The starting design was a nanobody modelled against two helical stretches of small ribosomal subunit protein bS20 from Anaplasma marginale. All structures and outcomes here were computed, and binding was predicted from a model's assessment of the interface, never measured.

Target sequence: MPNHSSAKKMVRVIKERTFSNRVRKSRVRNSVKKFLAVLESKGHLEDAVTAFRAAESNIHKCVNKGVMHRNTAARKVKSLAAKLKAFDLSLQGTST

Starting nanobody: QVQLAESGGGLVQAGGSLRLSCAASGRVKNLLSMGWFRQAPGKERDFVAGIILRIGLPYYADSVKGRFTITRDNYKNTLYLQMDSLKPEDTAVYYCKGNPAFSGGPSTDLVWGQGTLVTVSS

Structure prediction before any mutation:
């Protein structure tokens, strides 16, 4: 390999992308955990909606950066949305 | 505080359509979710459809999925229920319900309209 400068730059770029992708995945995990905690503690609907939007935003960022496949993201968002729907219904009083 | 008023009920034949409206007034910016419930004579009030307003997330009872559509007009602060392929078992008084932002508890903080009657004849 005659071009040390090109090889050195490529190694640095790969390391920066790998770190950024770990940060994006961690933000998804943490925001999902926060959302679930609000639901489990029977918090206010406003807090649950805010936490859901944060998780959804982090998931979409992972798709946009190629860190998560769009079909995986869609299933994850659908699962979170189902939990939010159930929570909203429980706050509206008895379903029976 | 928030007030809800339903309209659009009436008599319709089976297979027909109706659109219900729920006008919200007062501190409407505080509403986080809205929904429709119905009560047939001698029965308890049943969930029909709901929407989480800030994210536009609708959800439905299984008995109405594919036939009913909940929507909102943000300009008019009005919630709609489009009811298609109506059946006699859809006959009920339909109530609009709201969950304001500053309410954190169960049903005591919820807002109800006075209802609108839908009769579906066979």
């Amino acid at each position: 390999m005659p071009n040390h400068s090109s090889a050195k730059k490529m190694v640095r770029v790969i390391k920066e992308r790998t770190f950024s992708n770990r940060v994006r995945k961690s933000r998804v995990r943490n925001s999902v955990k926060k959302f679930l905690a609000v639901l489990e503690s029977k918090g206010h609907l406003e807090d649950a909606v805010t936490a859901f939007r944060a998780a959804e935003s982090n998931i979409h960022k992972c798709v946009n950066k190629g860190v998560m496949h769009r079909n995986t993201a869609a299933r994850k968002v659908k699962s979170l949305a189902a939990k939010l729907k159930a929570f909203d219904l429980s706050l509206q009083g008895t379903s029976t | 505080q928030v007030q809800l008023a339903e309209s659009g009920g009436g008599l319709v034949q089976a297979g027909g359509s109706l659109r219900l409206s729920c006008a919200a007034s007062g501190r409407v910016k505080n509403l986080l979710s809205m929904g429709w419930f119905r009560q047939a004579p001698g029965k308890e009030r049943d969930f029909v459809a709901g929407i989480i307003l800030r994210i536009g997330l609708p959800y439905y009872a299984d008995s109405v999925k594919g036939r009913f559509t909940i929507t909102r007009d943000n300009y008019k602060n009005t919630l709609y229920l489009q009811m298609d392929s109506l059946k006699p078992e859809d006959t009920a008084v339909y109530y609009c319900k709201g969950n304001p932002a500053f309410s954190g508890g169960p049903s005591t903080d919820l807002v109800w309209g006075q209802g609108t009657l839908v009769t579906v004849s066979s």

Residues are numbered sequentially along each chain, without an antibody numbering scheme. In CDR1, Leu32 lay against the target's Leu45 and Glu46, and Ser33 hydrogen-bonded to its Asp88. In CDR2, Ile55 met target Phe52 and Arg53, while Ile52, Leu57 and Tyr59 covered the target helix from Ala81 to Asp88. Further along, framework Phe47 touched target Leu89, and framework Phe37 joined Lys97 and Leu110 of CDR3 around target Gln92. This design was the first running best.

## Design 1: position 59

The first substitution was tyrosine 59 to isoleucine. The tyrosine had rested on target Lys85 and Asp88 and hydrogen-bonded to the latter. The design scored far below the start and was discarded. The model could not place it reliably, perhaps because isoleucine has neither the ring's reach nor its hydroxyl.

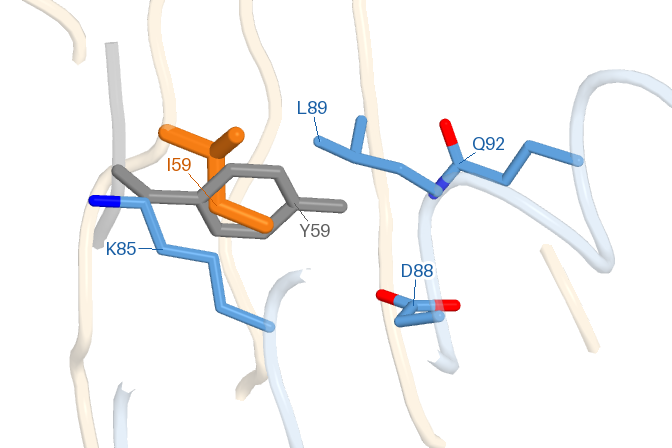
Tyrosine 59 to isoleucine near target Lys85, Asp88, Leu89 and Gln92, with the old side chain gray, the new one orange and target residues blue. These views use one predicted model apiece and draw its polar contacts as dashes; a bond that most other predictions lack is treated as absent in the text.

## Design 2: positions 33 and 99

Serine 33 to lysine was paired with asparagine 99 to serine. Ser33 had hydrogen-bonded to target Asp88, and Asn99 had grazed target Leu45, Asp88 and Leu91. The pair was predicted to be very harmful, and no dependable binding arrangement emerged. Lysine complements aspartate in charge but may have been too long for this space, although either substitution could have been responsible.

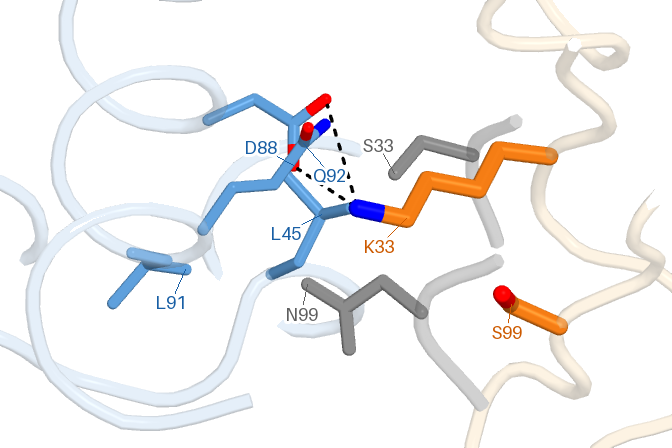
Serine 33 to lysine and asparagine 99 to serine, with target Leu45, Asp88, Leu91 and Gln92.

## Design 3: positions 59 and 105

Tyrosine 59 to threonine replaced the ring bonded to target Asp88, while glycine 105 to leucine altered a CDR3 residue with no lasting target contact. Predicted affinity was much lower, and the position of the nanobody became uncertain. Threonine's hydroxyl sits close to the backbone and probably could not stand in for tyrosine's, though the leucine may also have contributed.

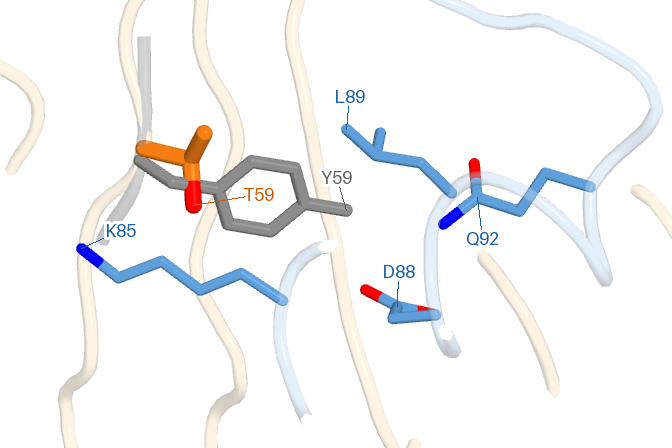
Tyrosine 59 to threonine, with target Lys85, Asp88, Leu89 and Gln92.

## Design 4: positions 32 and 104

This design combined leucine 32 to methionine with glycine 104 to threonine. Leu32 had covered target Leu45 and Glu46, and Gly104 had brushed target His44. The substitutions were predicted to be harmless but no improvement, so the running best stood. Met32 extended to target Val49, Thr104 settled against His44, and binder Tyr59 gained a hydrogen bond to target Gln92. Additional contacts evidently did not guarantee a better prediction.

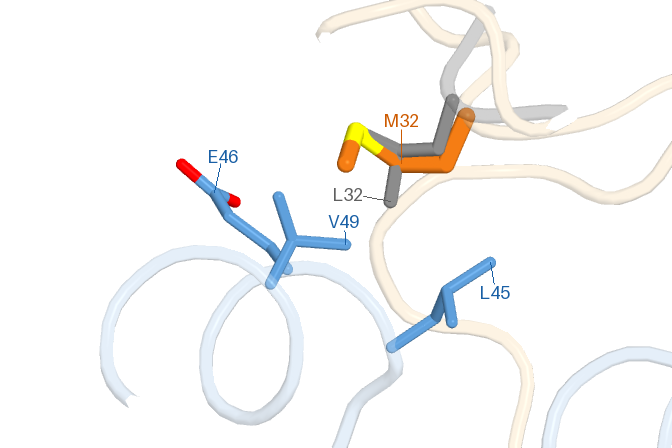
Leucine 32 to methionine, with target Leu45, Glu46 and Val49.

## Design 5: positions 58 and 106

The substitutions were proline 58 to threonine in CDR2 and proline 106 to arginine in CDR3. The prolines had made only glancing contact with target Lys85 and Leu91, respectively. The design outperformed the start in silico and became the running best, carrying both forward. Thr58 still only skimmed Lys85, and Arg106 lightly touched target His44, so the contacts did not explain the gain. Removing proline's backbone constraint may have let either loop settle more favorably.

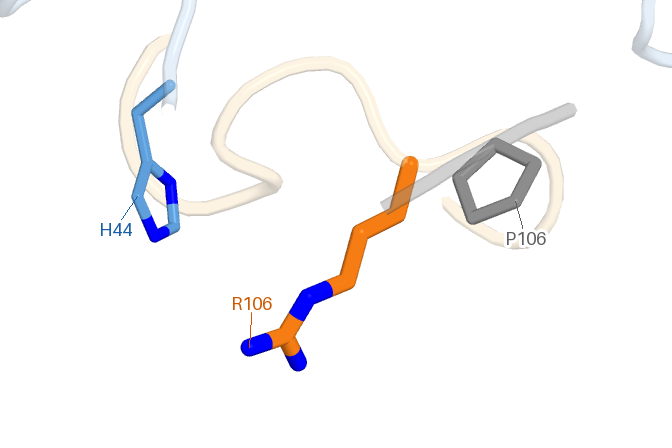
Proline 106 to arginine near target His44, with the old binder laid onto the new pose.

## Design 6: positions 55 and 57

Isoleucine 55 to aspartate accompanied leucine 57 to valine. Ile55 had lain against target Phe52 and Arg53, and Leu57 against target Ala81 and Lys85. The design was predicted to bind far worse than the running best and was dropped. The nanobody adopted a different pose, in which Asp55 formed a salt bridge with target Arg22 and Val57 grazed the same residue. Adding charge and trimming nonpolar surface together probably undermined the original fit.

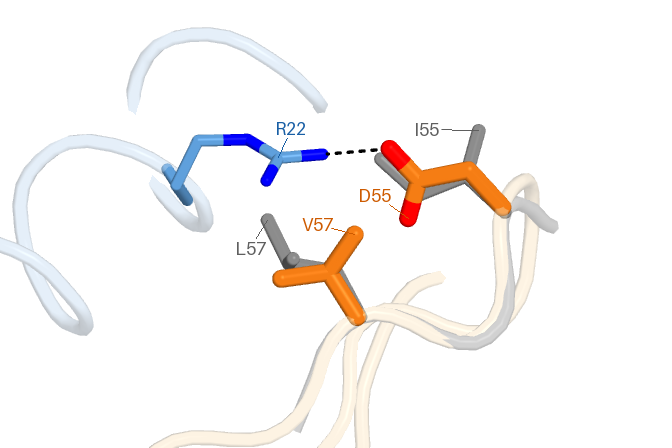
Isoleucine 55 to aspartate and leucine 57 to valine near target Arg22, with the old binder laid onto the new pose.

## Design 7: positions 59 and 107

Tyrosine 59 to aspartate was made alongside serine 107 to asparagine. In the running best, Tyr59 contacted target Lys85 and hydrogen-bonded to Asp88 and the backbone of Leu89, whereas Ser107 had no regular partner. The design scored below the running best and was not kept. Asp59 retained only the Lys85 contact, while Asn107 met target Leu91 and hydrogen-bonded to its backbone. That new bond apparently did not offset the lost tyrosine, whose replacement also brought a negative charge near Asp88.

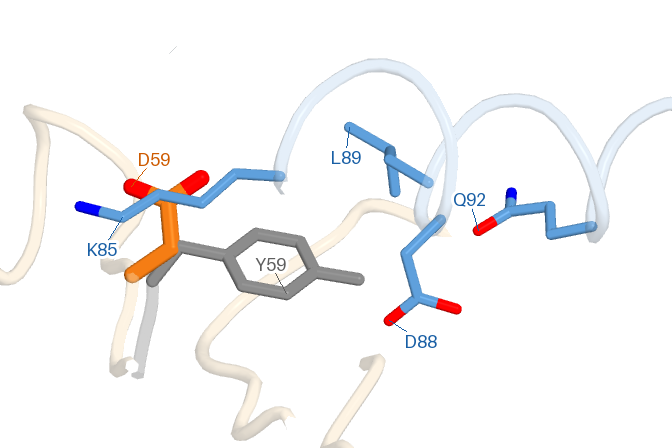
Tyrosine 59 to aspartate, with target Lys85, Asp88, Leu89 and Gln92.

## Design 8: positions 55 and 58

Next came isoleucine 55 to tyrosine and threonine 58 to valine. The isoleucine had sat against target Phe52 and Arg53, and the threonine had just reached target Lys85. This combination underperformed the running best by a wide margin in silico, yielding no trustworthy pose. A large ring may not have fitted where isoleucine did, but its effect could not be separated from the valine's.

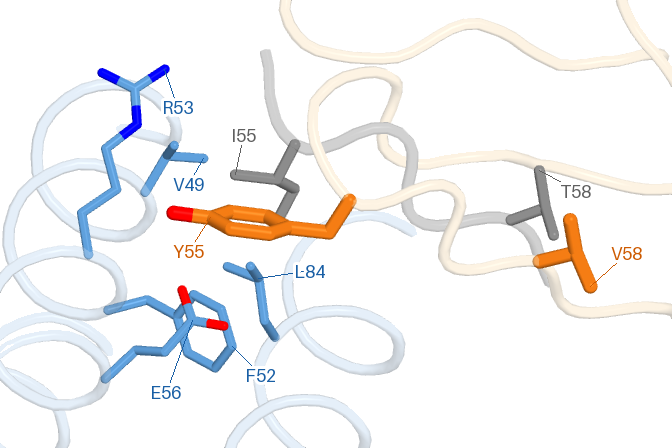
Isoleucine 55 to tyrosine and threonine 58 to valine, with target Val49, Phe52, Arg53, Glu56 and Leu84.

## Design 9: position 57

Leucine 57 to serine changed the side chain covering target Ala81 and Lys85. Predicted affinity fell far below that of the running best. Ser57 hardly reached Lys85, although binder Ile52 now contacted it. Leucine had probably shielded the alanine and the hydrocarbon stem of the lysine, which a small polar residue could not do.

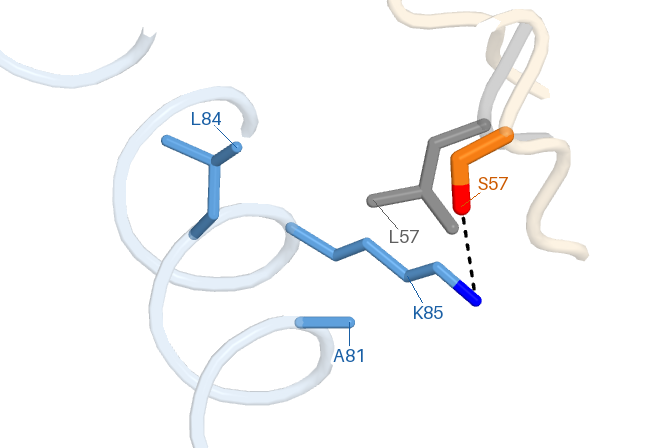
Leucine 57 to serine, with target Ala81, Leu84 and Lys85.

## Design 10: position 52

Isoleucine 52 to asparagine altered the residue resting on target Leu84 and Asp88. The substitution was predicted to be severely harmful, leaving the model without a credible complex, and was rejected. Because the two side chains are similar in size, the likely cause was a polar amide placed against the nonpolar surface of Leu84.

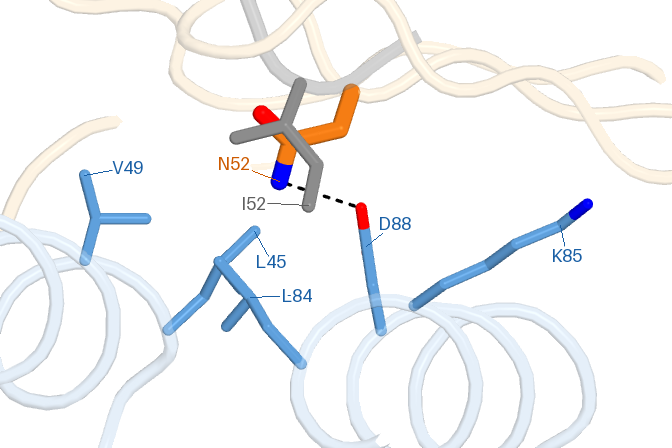
Isoleucine 52 to asparagine, with target Leu45, Val49, Leu84, Lys85 and Asp88.

## Design 11: position 99

Asparagine 99 to leucine changed a CDR3 residue in loose contact with target Leu45, Asp88 and Leu91. The design was predicted to bind better and became the running best. Leu99 nestled against Leu45 and Leu91, probably burying these nonpolar side chains more effectively than an amide had. Elsewhere, binder Arg54 lost a backbone hydrogen bond to target Arg53 and gained a hydrogen bond to target Thr50.

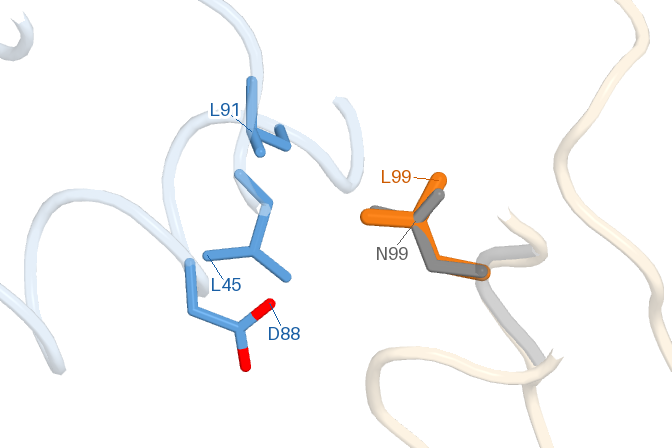
Asparagine 99 to leucine, with target Leu45, Asp88 and Leu91.

## Design 12: positions 57 and 110

Leucine 57 to isoleucine was combined with leucine 110 to aspartate. Leu57 had contacted target Ala81 and Lys85, and Leu110 target Gln92. The design scored far below the running best and was set aside. Ile57 kept both partners, but Asp110 made no sustained contact, and binder Arg54 lost its bond to target Thr50. The new charge at the interface edge was a plausible cause, although isoleucine's different branching could not be excluded.

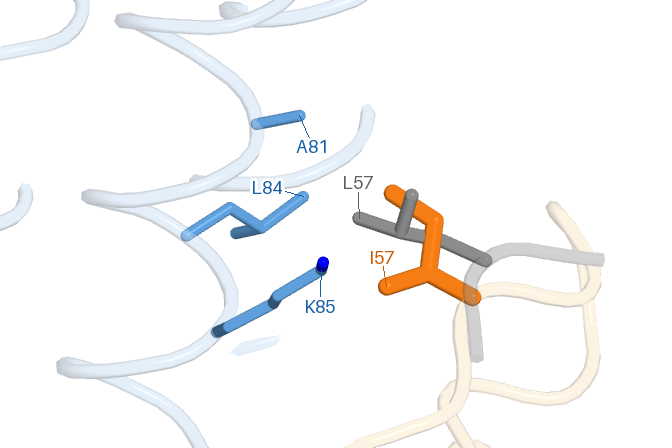
Leucine 57 to isoleucine, with target Ala81, Leu84 and Lys85.

## Design 13: positions 32 and 104

Leucine 32 to serine came with glycine 104 to arginine. Leu32 had lain on target Leu45 and Glu46, while Gly104 now had no consistent partner. Predicted affinity was higher, and both substitutions entered the new running best.

Ser32 kept only the Glu46 contact, and Arg104 rested against target His44. Binder Ile52 reached Leu45, Arg54 formed a salt bridge with Glu46, and Phe37 met target Gly93, while Leu110 lost its contact with target Gln92. The smaller serine may have let its neighbors close in, but neither substitution was tested alone.

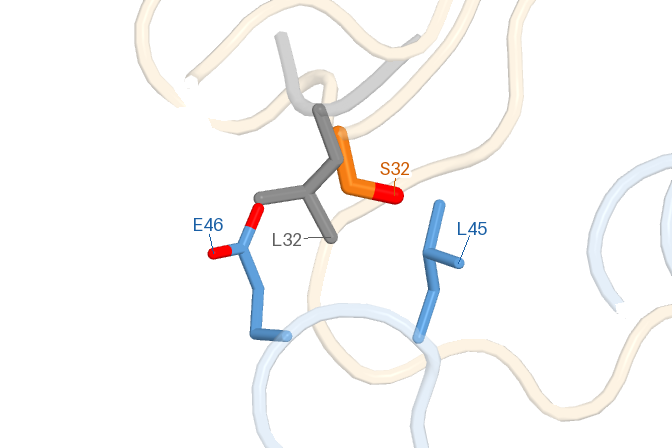
Leucine 32 to serine, with target Leu45 and Glu46.

## Design 14: position 101

Alanine 101 to arginine enlarged a CDR3 residue that had brushed target His44 and Glu46. The design scored level with the running best and was not retained. Arg101 lay against Glu46 without forming a salt bridge. With binder Arg54 already paired to that glutamate, another positive charge may have had little to add.

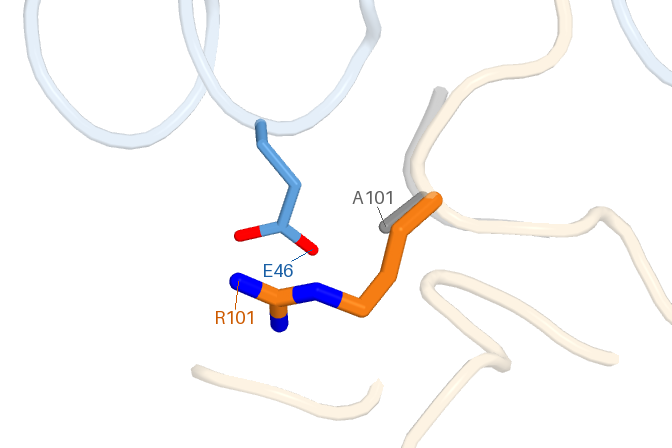
Alanine 101 to arginine, with target Glu46.

## Design 15: positions 102 and 110

Phenylalanine 102 to valine was paired with leucine 110 to phenylalanine. The old residues had only grazed target His44 and Leu91, respectively. Predicted affinity was essentially unchanged, and the running best remained. Val102 stayed marginal, whereas Phe110 made fuller contact with target Leu91 and Gln92. This edge seemed to accept a larger nonpolar group without rewarding it, unless the two effects cancelled.

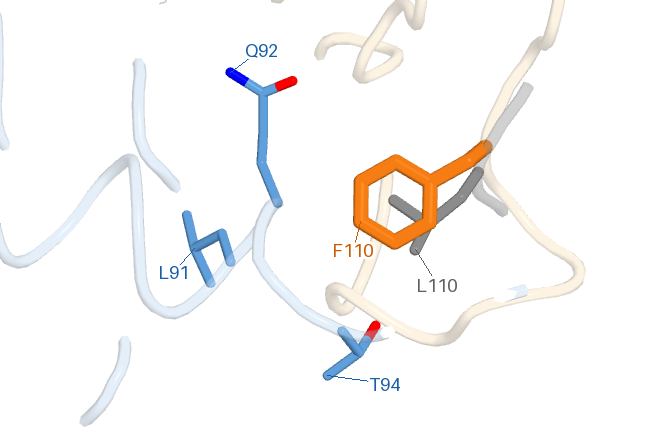
Leucine 110 to phenylalanine, with target Leu91, Gln92 and Thr94.

## Design 16: position 55

Isoleucine 55 to valine shortened a side chain that by now touched target Val49, Phe52 and Arg53. The substitution was predicted to be harmless, but brought no gain and was not adopted. Val55 kept only Arg53, while binder Leu57 regained target Ala81 and Ile52 lost target Leu45. Unlike aspartate or tyrosine, valine preserved a compact, branched, nonpolar shape, which may have been enough.

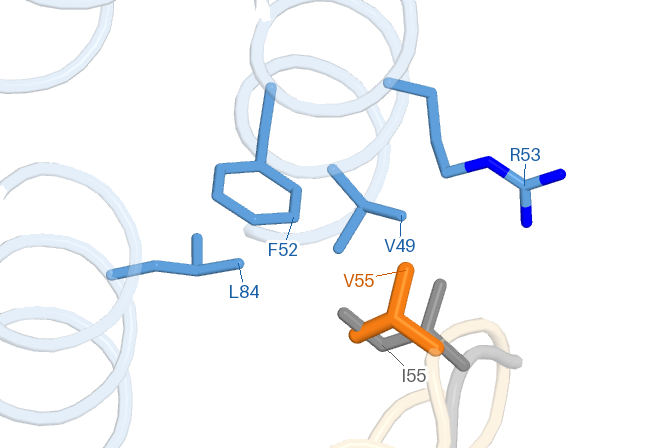
Isoleucine 55 to valine, with target Val49, Phe52, Arg53 and Leu84.

## Design 17: position 33

Serine 33 to glycine removed a side chain from a residue hydrogen-bonded to both target Asp88 and Gln92. The design was predicted to bind much worse and was discarded. Gly33 made neither bond and only skimmed target Leu45. Together with the earlier lysine design, this suggested a site suited to a small hydrogen-bonding side chain.

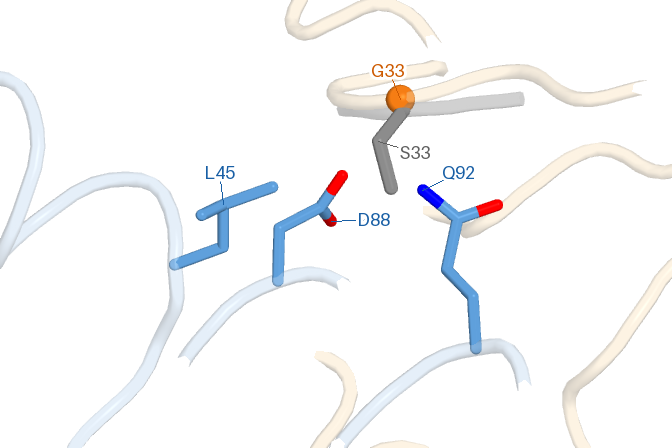
Serine 33 to glycine, with target Leu45, Asp88 and Gln92.

## Design 18: position 59

Tyrosine 59 to valine replaced a ring that spanned target Lys85, Asp88 and Leu89, hydrogen-bonding to Asp88 and the Leu89 backbone. In silico, the design greatly underperformed the running best. Val59 touched only Lys85, and renewed contact between binder Leu57 and target Ala81 did not compensate. Like isoleucine, threonine and aspartate, valine probably lacked the reach to cover the helix and make these bonds.

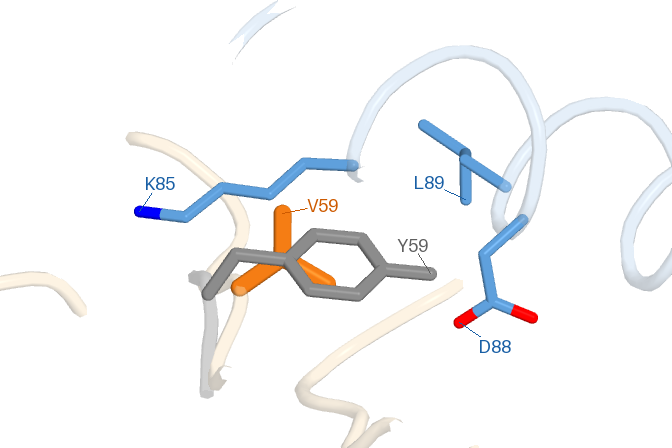
Tyrosine 59 to valine, with target Lys85, Asp88 and Leu89.

## The resulting design and the target's preferences

Design 13 was the best overall, with a confidently modelled interface and a predicted affinity far above the start. It carried leucine 32 to serine, proline 58 to threonine, asparagine 99 to leucine, glycine 104 to arginine and proline 106 to arginine.

Final nanobody: QVQLAESGGGLVQAGGSLRLSCAASGRVKNLSSMGWFRQAPGKERDFVAGIILRIGLTYYADSVKGRFTITRDNYKNTLYLQMDSLKPEDTAVYYCKGLPAFSRGRSTDLVWGQGTLVTVSS

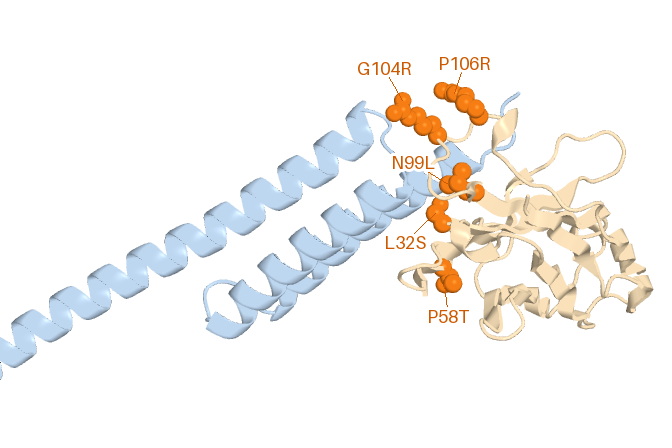
The whole final complex, with the target pale blue, the binder pale orange and side chains that differ from the start as orange spheres.

The predictions favored a binder that combined nonpolar cover with well-placed hydrogen bonds along the target helix from Ala81 to Gln92. They called for a small polar Ser33 at target Asp88 and Gln92, a nonpolar Ile52 against Leu84, Leu57 over Lys85, and the ring and hydroxyl of Tyr59 at Asp88 and Leu89. Leucine at binder position 99, between target Leu45 and Leu91, was the only gain isolated to one substitution. Binder Met34, Gly35, Phe37 and Lys97 also surrounded target Gln92, but were never varied.

On the other helical stretch, the predictions favored isoleucine or valine at binder position 55, beside target Arg53. Ser32 with Arg104 was also favored, in a design where binder Arg54 paired with target Glu46. Extra contacts at positions 101 and 110 brought no predicted benefit. The changes to avoid were shortening Tyr59, removing the Ser33 side chain, and making positions 52 or 57 polar. With less certainty, because each came with another substitution, the predictions also disfavored lysine at 33, tyrosine at 55, and aspartate at 55 or 110.